Engineer: The target is a Sporulation initiation factor Spo0A C-terminal domain-containing protein from Lachnospiraceae, possibly just one domain of it.

Target sequence: MHTKDRIIRQFGITSKYKGYRYLLDAIHIAAENYDECLKVTKDIYPVIAHKYGVTKVSVERDIRTVIEKCWDNNKAYLQELSGYKLSRCPSNSEFIDIIAYKVYCSK

Starting nanobody: QLQLVESGGGLVQAGGSLRLSCTASGSQSQGGWFRQGPGKEREFVAYITGEHNGSYYADSVKGRFTISRDNAKNTLYLQMNSLKSEDTAVYYCAADSGQEDQALRVWGKGTRVTVSS

Backbone model:
Amino acid sequence: MHTKDRIIRQFGITSKYKGYRYLLDAIHIAAENYDECLKVTKDIYPVIAHKYGVTKVSVERDIRTVIEKCWDNNKAYLQELSGYKLSRCPSNSEFIDIIAYKVYCSK
Amino acid sequence: QLQLVESGGGLVQAGGSLRLSCTASGSQSQGGWFRQGPGKEREFVAYITGEHNGSYYADSVKGRFTISRDNAKNTLYLQMNSLKSEDTAVYYCAADSGQEDQALRVWGKGTRVTVSS
């Protein structure tokens, strides 16, 4: 089981959410290319949309739903991972960056 | 309409190499390769991102396959090394057809790769 899968499971999220697979792929892309400073909407969402045969808007929306669930389920763990205080549910870009950095550093 | 034409498929022995090409009828900022093996769903292989030229790969091909592009020729390449029988598939090129938010997904017709033992 990959590091990103183990981390996301700590939020109580399973593969039954369509956005679960999208989020894992987004984290993978961001971690594999961490030094390239990718932009989520321009560089990441199009790839995922292509892979699954859906629109970029659907990818963004379904990822947002999963991230909000992660926040609701275990915001304390997300703050632990980030290493800083989170006063509200982070943006998709910030969430993905937090997790991608952990994956990138665990190599 | 953006059109994609794959080439470079063929029969190759295990351990061998092939280079696939995907030539577009117009400029493409990003694109990738997918494959469909016998009796399997189409699966992701490799993608090259737009402005930053970032690349990423399926775990099964990482370290063996390299995606690249030549913008002057509107061509994507997939260099496939150390080929295994599991790589046998029809390989499809994929790209966006235009505008970022409303882009239509475009597929090529595919090129067959057969890896014999």

Numbering is sequential along each chain, with no antibody scheme. How does this binder sit?

Analyst: It has no reliable placement on the target. All structures and outcomes here come from computation, not from experiment.

Engineer: The first step mutates the binder with T49H, G50N, H52V and R105L. What happens?

Analyst: It is predicted to bind more weakly than the start, which remains the running best. Neither design docks convincingly, so contacts cannot explain the difference.

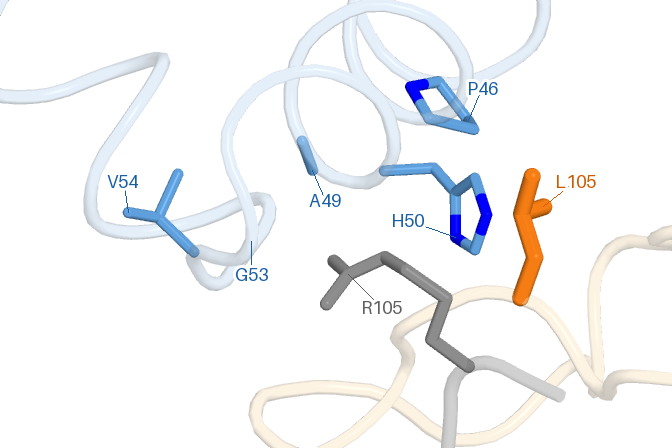
R105L near target Pro46, Ala49 and His50, with the old side chain gray, the new one orange and target residues blue. These views use one predicted model apiece and draw its polar contacts as dashes; the text follows the consensus of the predictions, so the two can differ.

Engineer: What about Y47L, G50D, A95V and R105G?

Analyst: The modelled interaction gets weaker. Again there is no dependable pose to interpret, and the start stays.

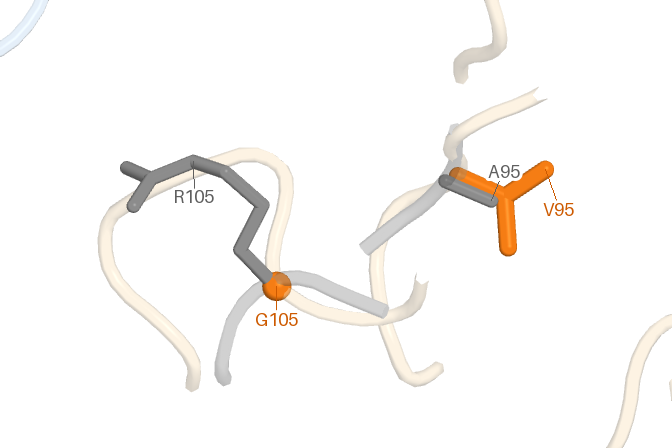
R105G and A95V, with the old binder laid onto the new pose and no target residue close enough to draw.

Engineer: And Y47L, Y56L, A95D and R105D?

Analyst: Predicted binding is weaker, and these are dropped. The placement is still uncertain, leaving no structural explanation.

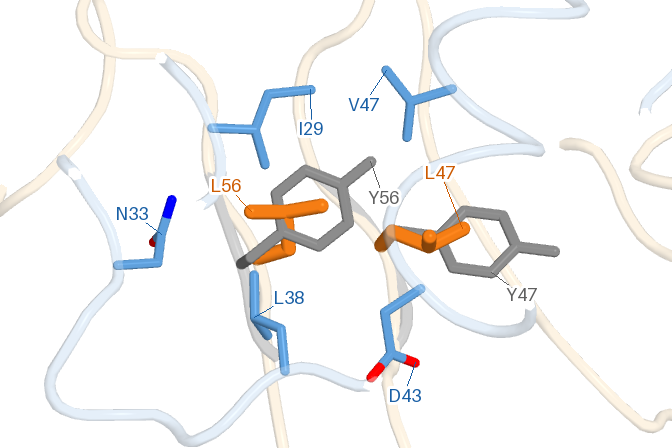
Y56L and Y47L near target Ile29, Leu38 and Val47, with the old binder laid onto the new pose.

Engineer: What does G54F do?

Analyst: The binder is predicted to bind more tightly, making this the running best. A defined pose appears, with binder Phe54 against target Ile29, Asn33, Leu38, Asp43 and Val47. Glycine has no side chain to offer this partly hydrophobic patch, so the ring probably supplies an anchor.

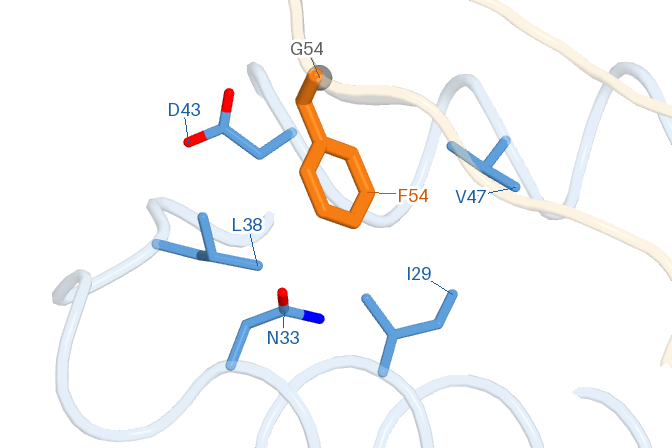
G54F among target Ile29, Asn33, Leu38, Asp43 and Val47, with the old binder laid onto the new pose.

Engineer: On top of that, how do Q30Y, Y47F, T49N and Y56W fare?

Analyst: The modelled interaction gets stronger, and all four carry forward. Binder Gln30 has no stable contact, whereas Tyr30 rests on target Pro46 and hydrogen-bonds to target Lys56. Binder Phe47 covers target Pro46, Val47 and His50, just as the tyrosine does.

Binder Asn49 replaces threonine's glancing contacts with a hydrogen bond to the target's Lys42 backbone. Binder Trp56 keeps target His28, Ile29 and Val47 and also reaches Glu32. The gains seem to outweigh losses that include binder Glu51's salt bridge to target Lys42 and binder His52's hydrogen bond to target Asp43, though no single mutation can take credit.

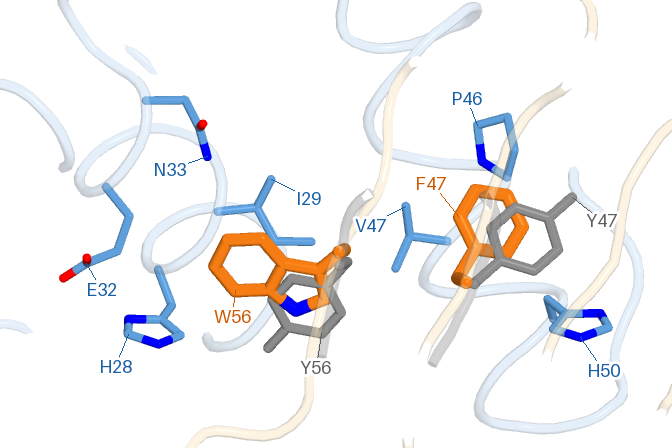
Y56W and Y47F beside target His28, Ile29, Glu32, Pro46, Val47 and His50.

Engineer: Next come Y30F and F47P.

Analyst: That variant is predicted to bind much more weakly and is discarded. Without its hydroxyl, binder residue 30 loses the bond to target Lys56 and only grazes target His50. Binder Pro47 retains just target Val47. Either the lost bond or the lost aromatic surface could matter.

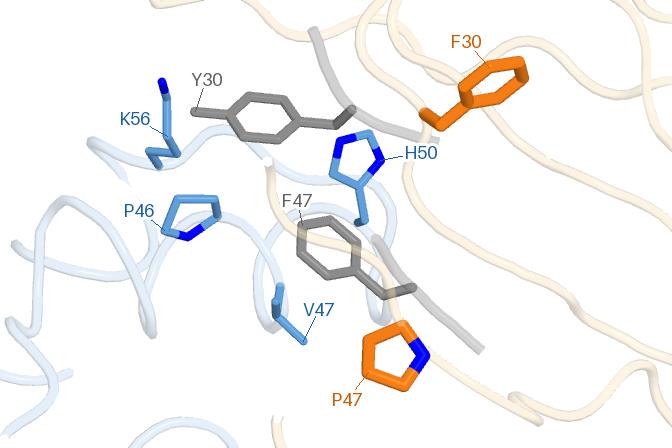
F47P and Y30F with target Pro46, Val47, His50 and Lys56.

Engineer: How about Y30V, N49D and A94V?

Analyst: The modelled interaction gets far weaker, so the running best holds. The pose becomes unreliable. Valine lacks binder Tyr30's reach, binder Asp49 may repel target Asp43, and binder Val94 adds bulk where alanine brushes target His50. These possible causes cannot be separated.

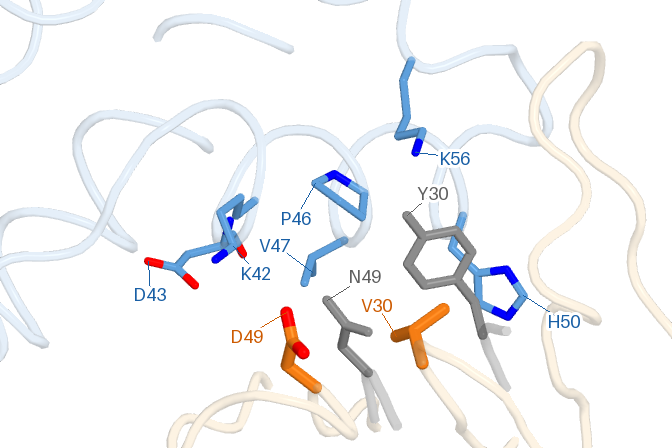
Y30V and N49D near target Lys42, Asp43, Pro46 and Lys56.

Engineer: What does R105L do by itself?

Analyst: Predicted binding is much weaker, and arginine stays. Binder Arg105 lies against target His50 and hydrogen-bonds to both its backbone and side chain. Leucine's side chain can make neither bond, which may be why the binder no longer settles into place.

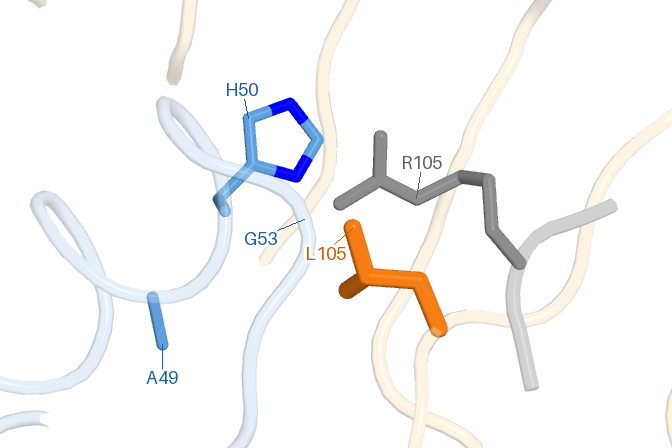
R105L beside target Ala49, His50 and Gly53.

Engineer: And R105H?

Analyst: It is predicted to bind more weakly and is not kept. Binder His105 preserves the packing and both bonds to target His50 and adds target Gly53, but binder Asp96 loses its own bond to that histidine. The milder setback than with leucine suggests that hydrogen bonding matters here.

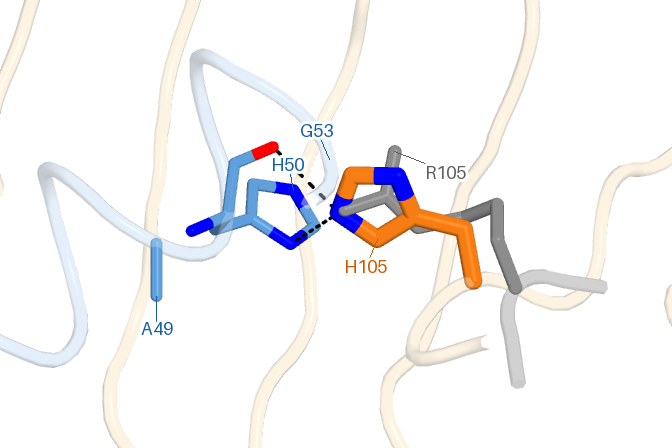
R105H beside target Ala49, His50 and Gly53.

Engineer: What follows from F47Y with R105T?

Analyst: The modelled interaction gets much weaker, and both are dropped. No trustworthy pose remains. Threonine is probably too short to reproduce binder Arg105's bonds, while the tyrosine hydroxyl may be awkward near target Pro46, Val47 and His50.

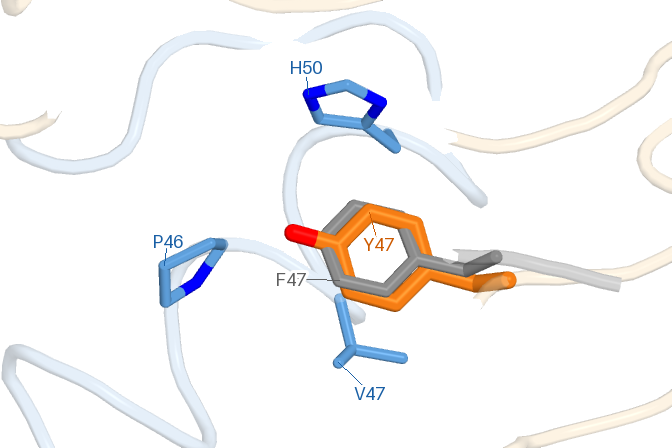
F47Y with target Pro46, Val47 and His50.

Engineer: The next step pairs G50E with A103L.

Analyst: This pair is predicted to bind more tightly and becomes the running best. Binder residue 50 has no consistent target contact before or after. Binder Leu103 covers target Gly53 and Val54, where alanine reaches only Val54. Better coverage of that loop is a plausible but unisolated cause, and the gain comes despite binder Asn49 losing its bond to target Lys42.

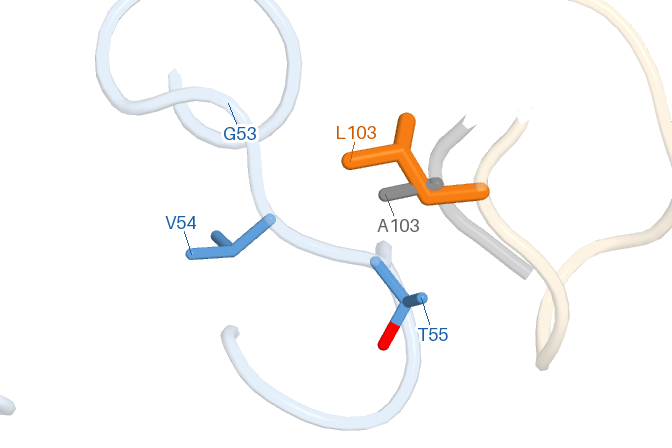
A103L beside target Gly53, Val54 and Thr55.

Engineer: From there, what about G32S and L103I?

Analyst: The modelled interaction weakens, so neither stays. Binder Ile103 adds target Thr55, and binder Ser32 bonds to target His50 in place of glycine's backbone bond. Other contacts shift, with binder Phe34 leaving target His50 and binder Phe47 leaving target Pro46. That disturbed aromatic packing may outweigh the additions.

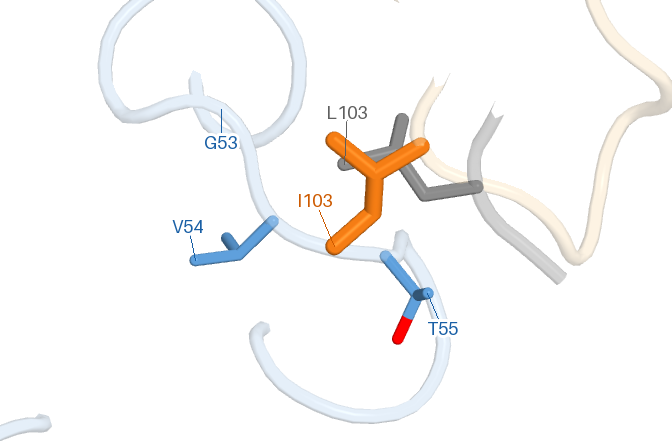
L103I beside target Gly53, Val54 and Thr55.

Engineer: And D96H alone?

Analyst: Predicted binding is about the same, so the running best keeps Asp96. Binder His96 also hydrogen-bonds to target His50 and adds packing there, as does binder Phe44. Meanwhile binder Leu103 leaves target Gly53 and Val54, so gains and losses may cancel.

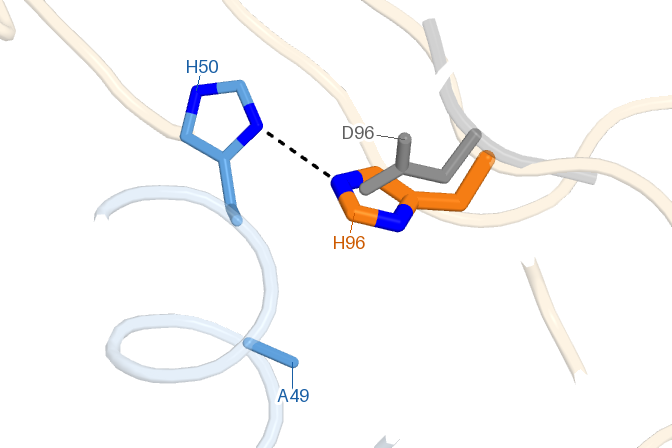
D96H next to target Ala49 and His50.

Engineer: What do E100D, L103E and R105L give?

Analyst: A much weaker modelled interaction, and they are set aside. Binder Glu100 forms a salt bridge with target Lys56 that the shorter aspartate loses. Binder Glu103 only skims target Thr55, giving up leucine's loop packing. Binder Leu105 touches target His50 without hydrogen bonds, and its earlier result alone makes it a likely contributor.

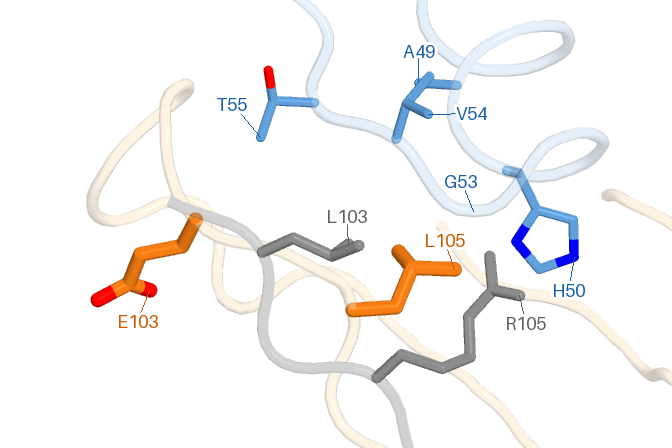
R105L and L103E near target His50, Gly53, Val54 and Thr55.

Engineer: What do E51D, D96H and L103E give?

Analyst: A stronger modelled interaction, and all three join the running best. Binder residue 51 only brushes target Lys42 either way. Binder His96 trades aspartate's hydrogen bond for packing on target Ala49 and His50. Binder Glu103 shifts from leucine's site to target Thr55 and bonds to the target's Lys56 backbone.

Binder Tyr30 also gains packing on target Ala49, His50 and Lys56, while binder Arg105 loses its bond to the target's His50 side chain. D96H alone is neutral and L103E also appears in a weaker variant, so the benefit may depend on the combination.

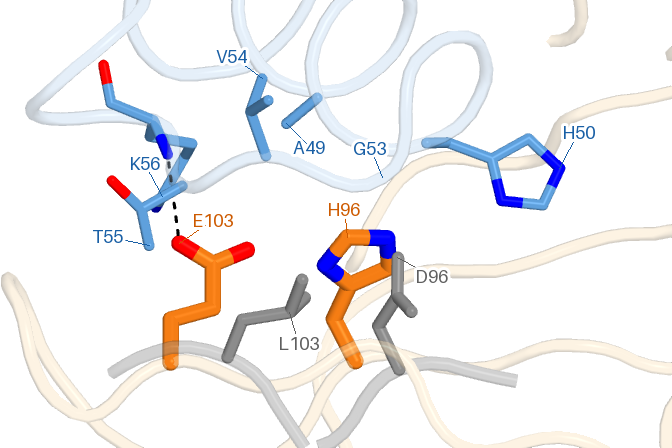
L103E and D96H with target Ala49, His50, Thr55 and Lys56.

Engineer: How do G31Y, F47W, N49D and E100R fare?

Analyst: The binder is predicted to bind far more weakly, and none is kept. Its placement becomes uncertain. The larger binder Tyr31 and Trp47 may crowd target His50, and binder Arg100 may repel target Lys56. Binder Asn49 now hydrogen-bonds to target Asp43, so aspartate would replace a donor with a like charge. Any of these could contribute.

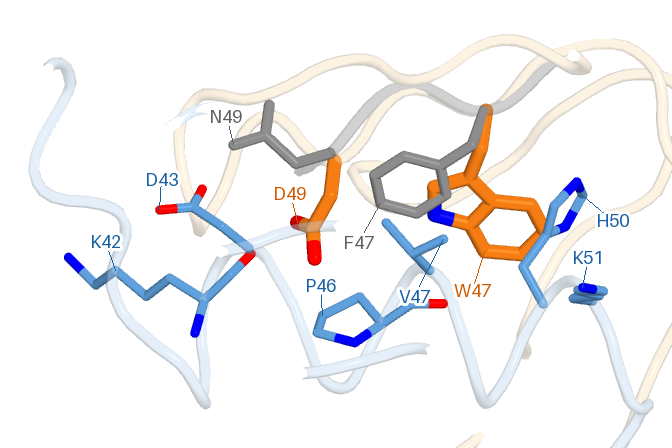
F47W and N49D near target Asp43, Pro46, Val47 and His50, with the variant laid onto the earlier design's pose.

Engineer: And Y30L with F47Y?

Analyst: The modelled interaction gets much weaker, leaving the running best unchanged. Binder Leu30 holds none of tyrosine's contacts, and binder Tyr47 keeps target Val47 and His50 but loses Pro46. Both positions thus let go of target Pro46, which may explain part of the drop.

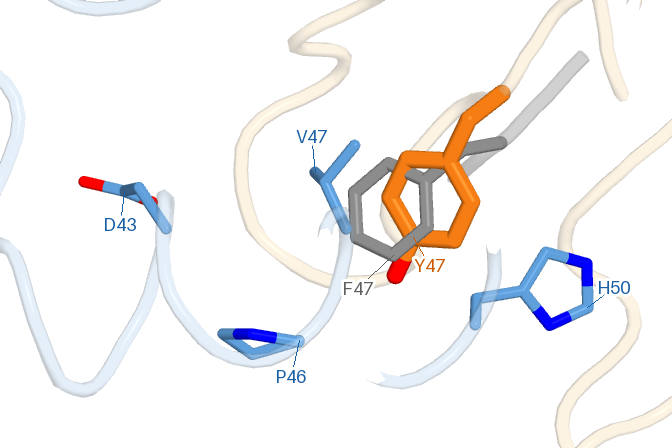
F47Y near target Asp43, Pro46, Val47 and His50.

Engineer: Which design is best overall?

Analyst: The one carrying Q30Y, Y47F, T49N, G50E, E51D, G54F, Y56W, D96H and A103E relative to the start. It has a confidently modelled interface and is predicted to bind far more tightly than the starting design.

Final sequence: QLQLVESGGGLVQAGGSLRLSCTASGSQSYGGWFRQGPGKEREFVAFINEDHNFSWYADSVKGRFTISRDNAKNTLYLQMNSLKSEDTAVYYCAAHSGQEDQELRVWGKGTRVTVSS

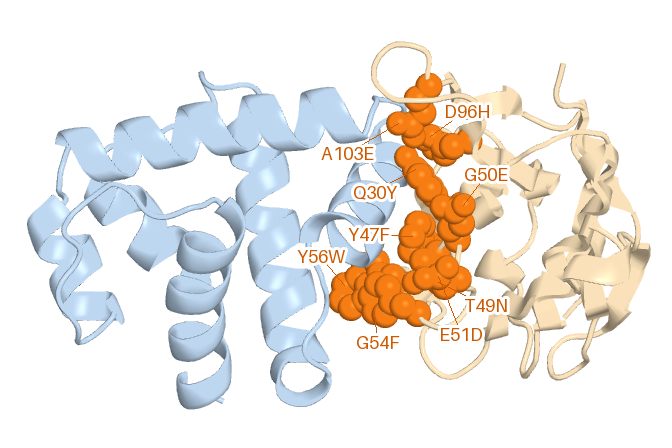
The whole final complex, with the target pale blue, the binder pale orange and side chains that differ from the start as orange spheres.

Engineer: So what does this target want from a binder?

Analyst: The predictions favor aromatic side chains against its helices. Binder Phe54, the one mutation that helps in isolation, covers target Ile29, Leu38 and Asp43, while binder Trp56 covers target His28, Ile29, Glu32 and Val47. Target His50 is surrounded by binder Tyr30, Phe34, Phe44, Phe47 and His96, with Tyr30 and Phe47 also covering target Pro46.

They also favor well-placed polar groups: binder Arg105 bonding to the target's His50 backbone, binder Asn49 to target Asp43 and, in this combination, binder Glu103 to the target's Lys56 backbone.

The clearest thing to avoid is replacing binder Arg105, especially with leucine. Replacing binder Tyr30 or Phe47, or putting aspartate at binder position 49, also goes with much weaker predicted binding, although those mutations only ever appear alongside others.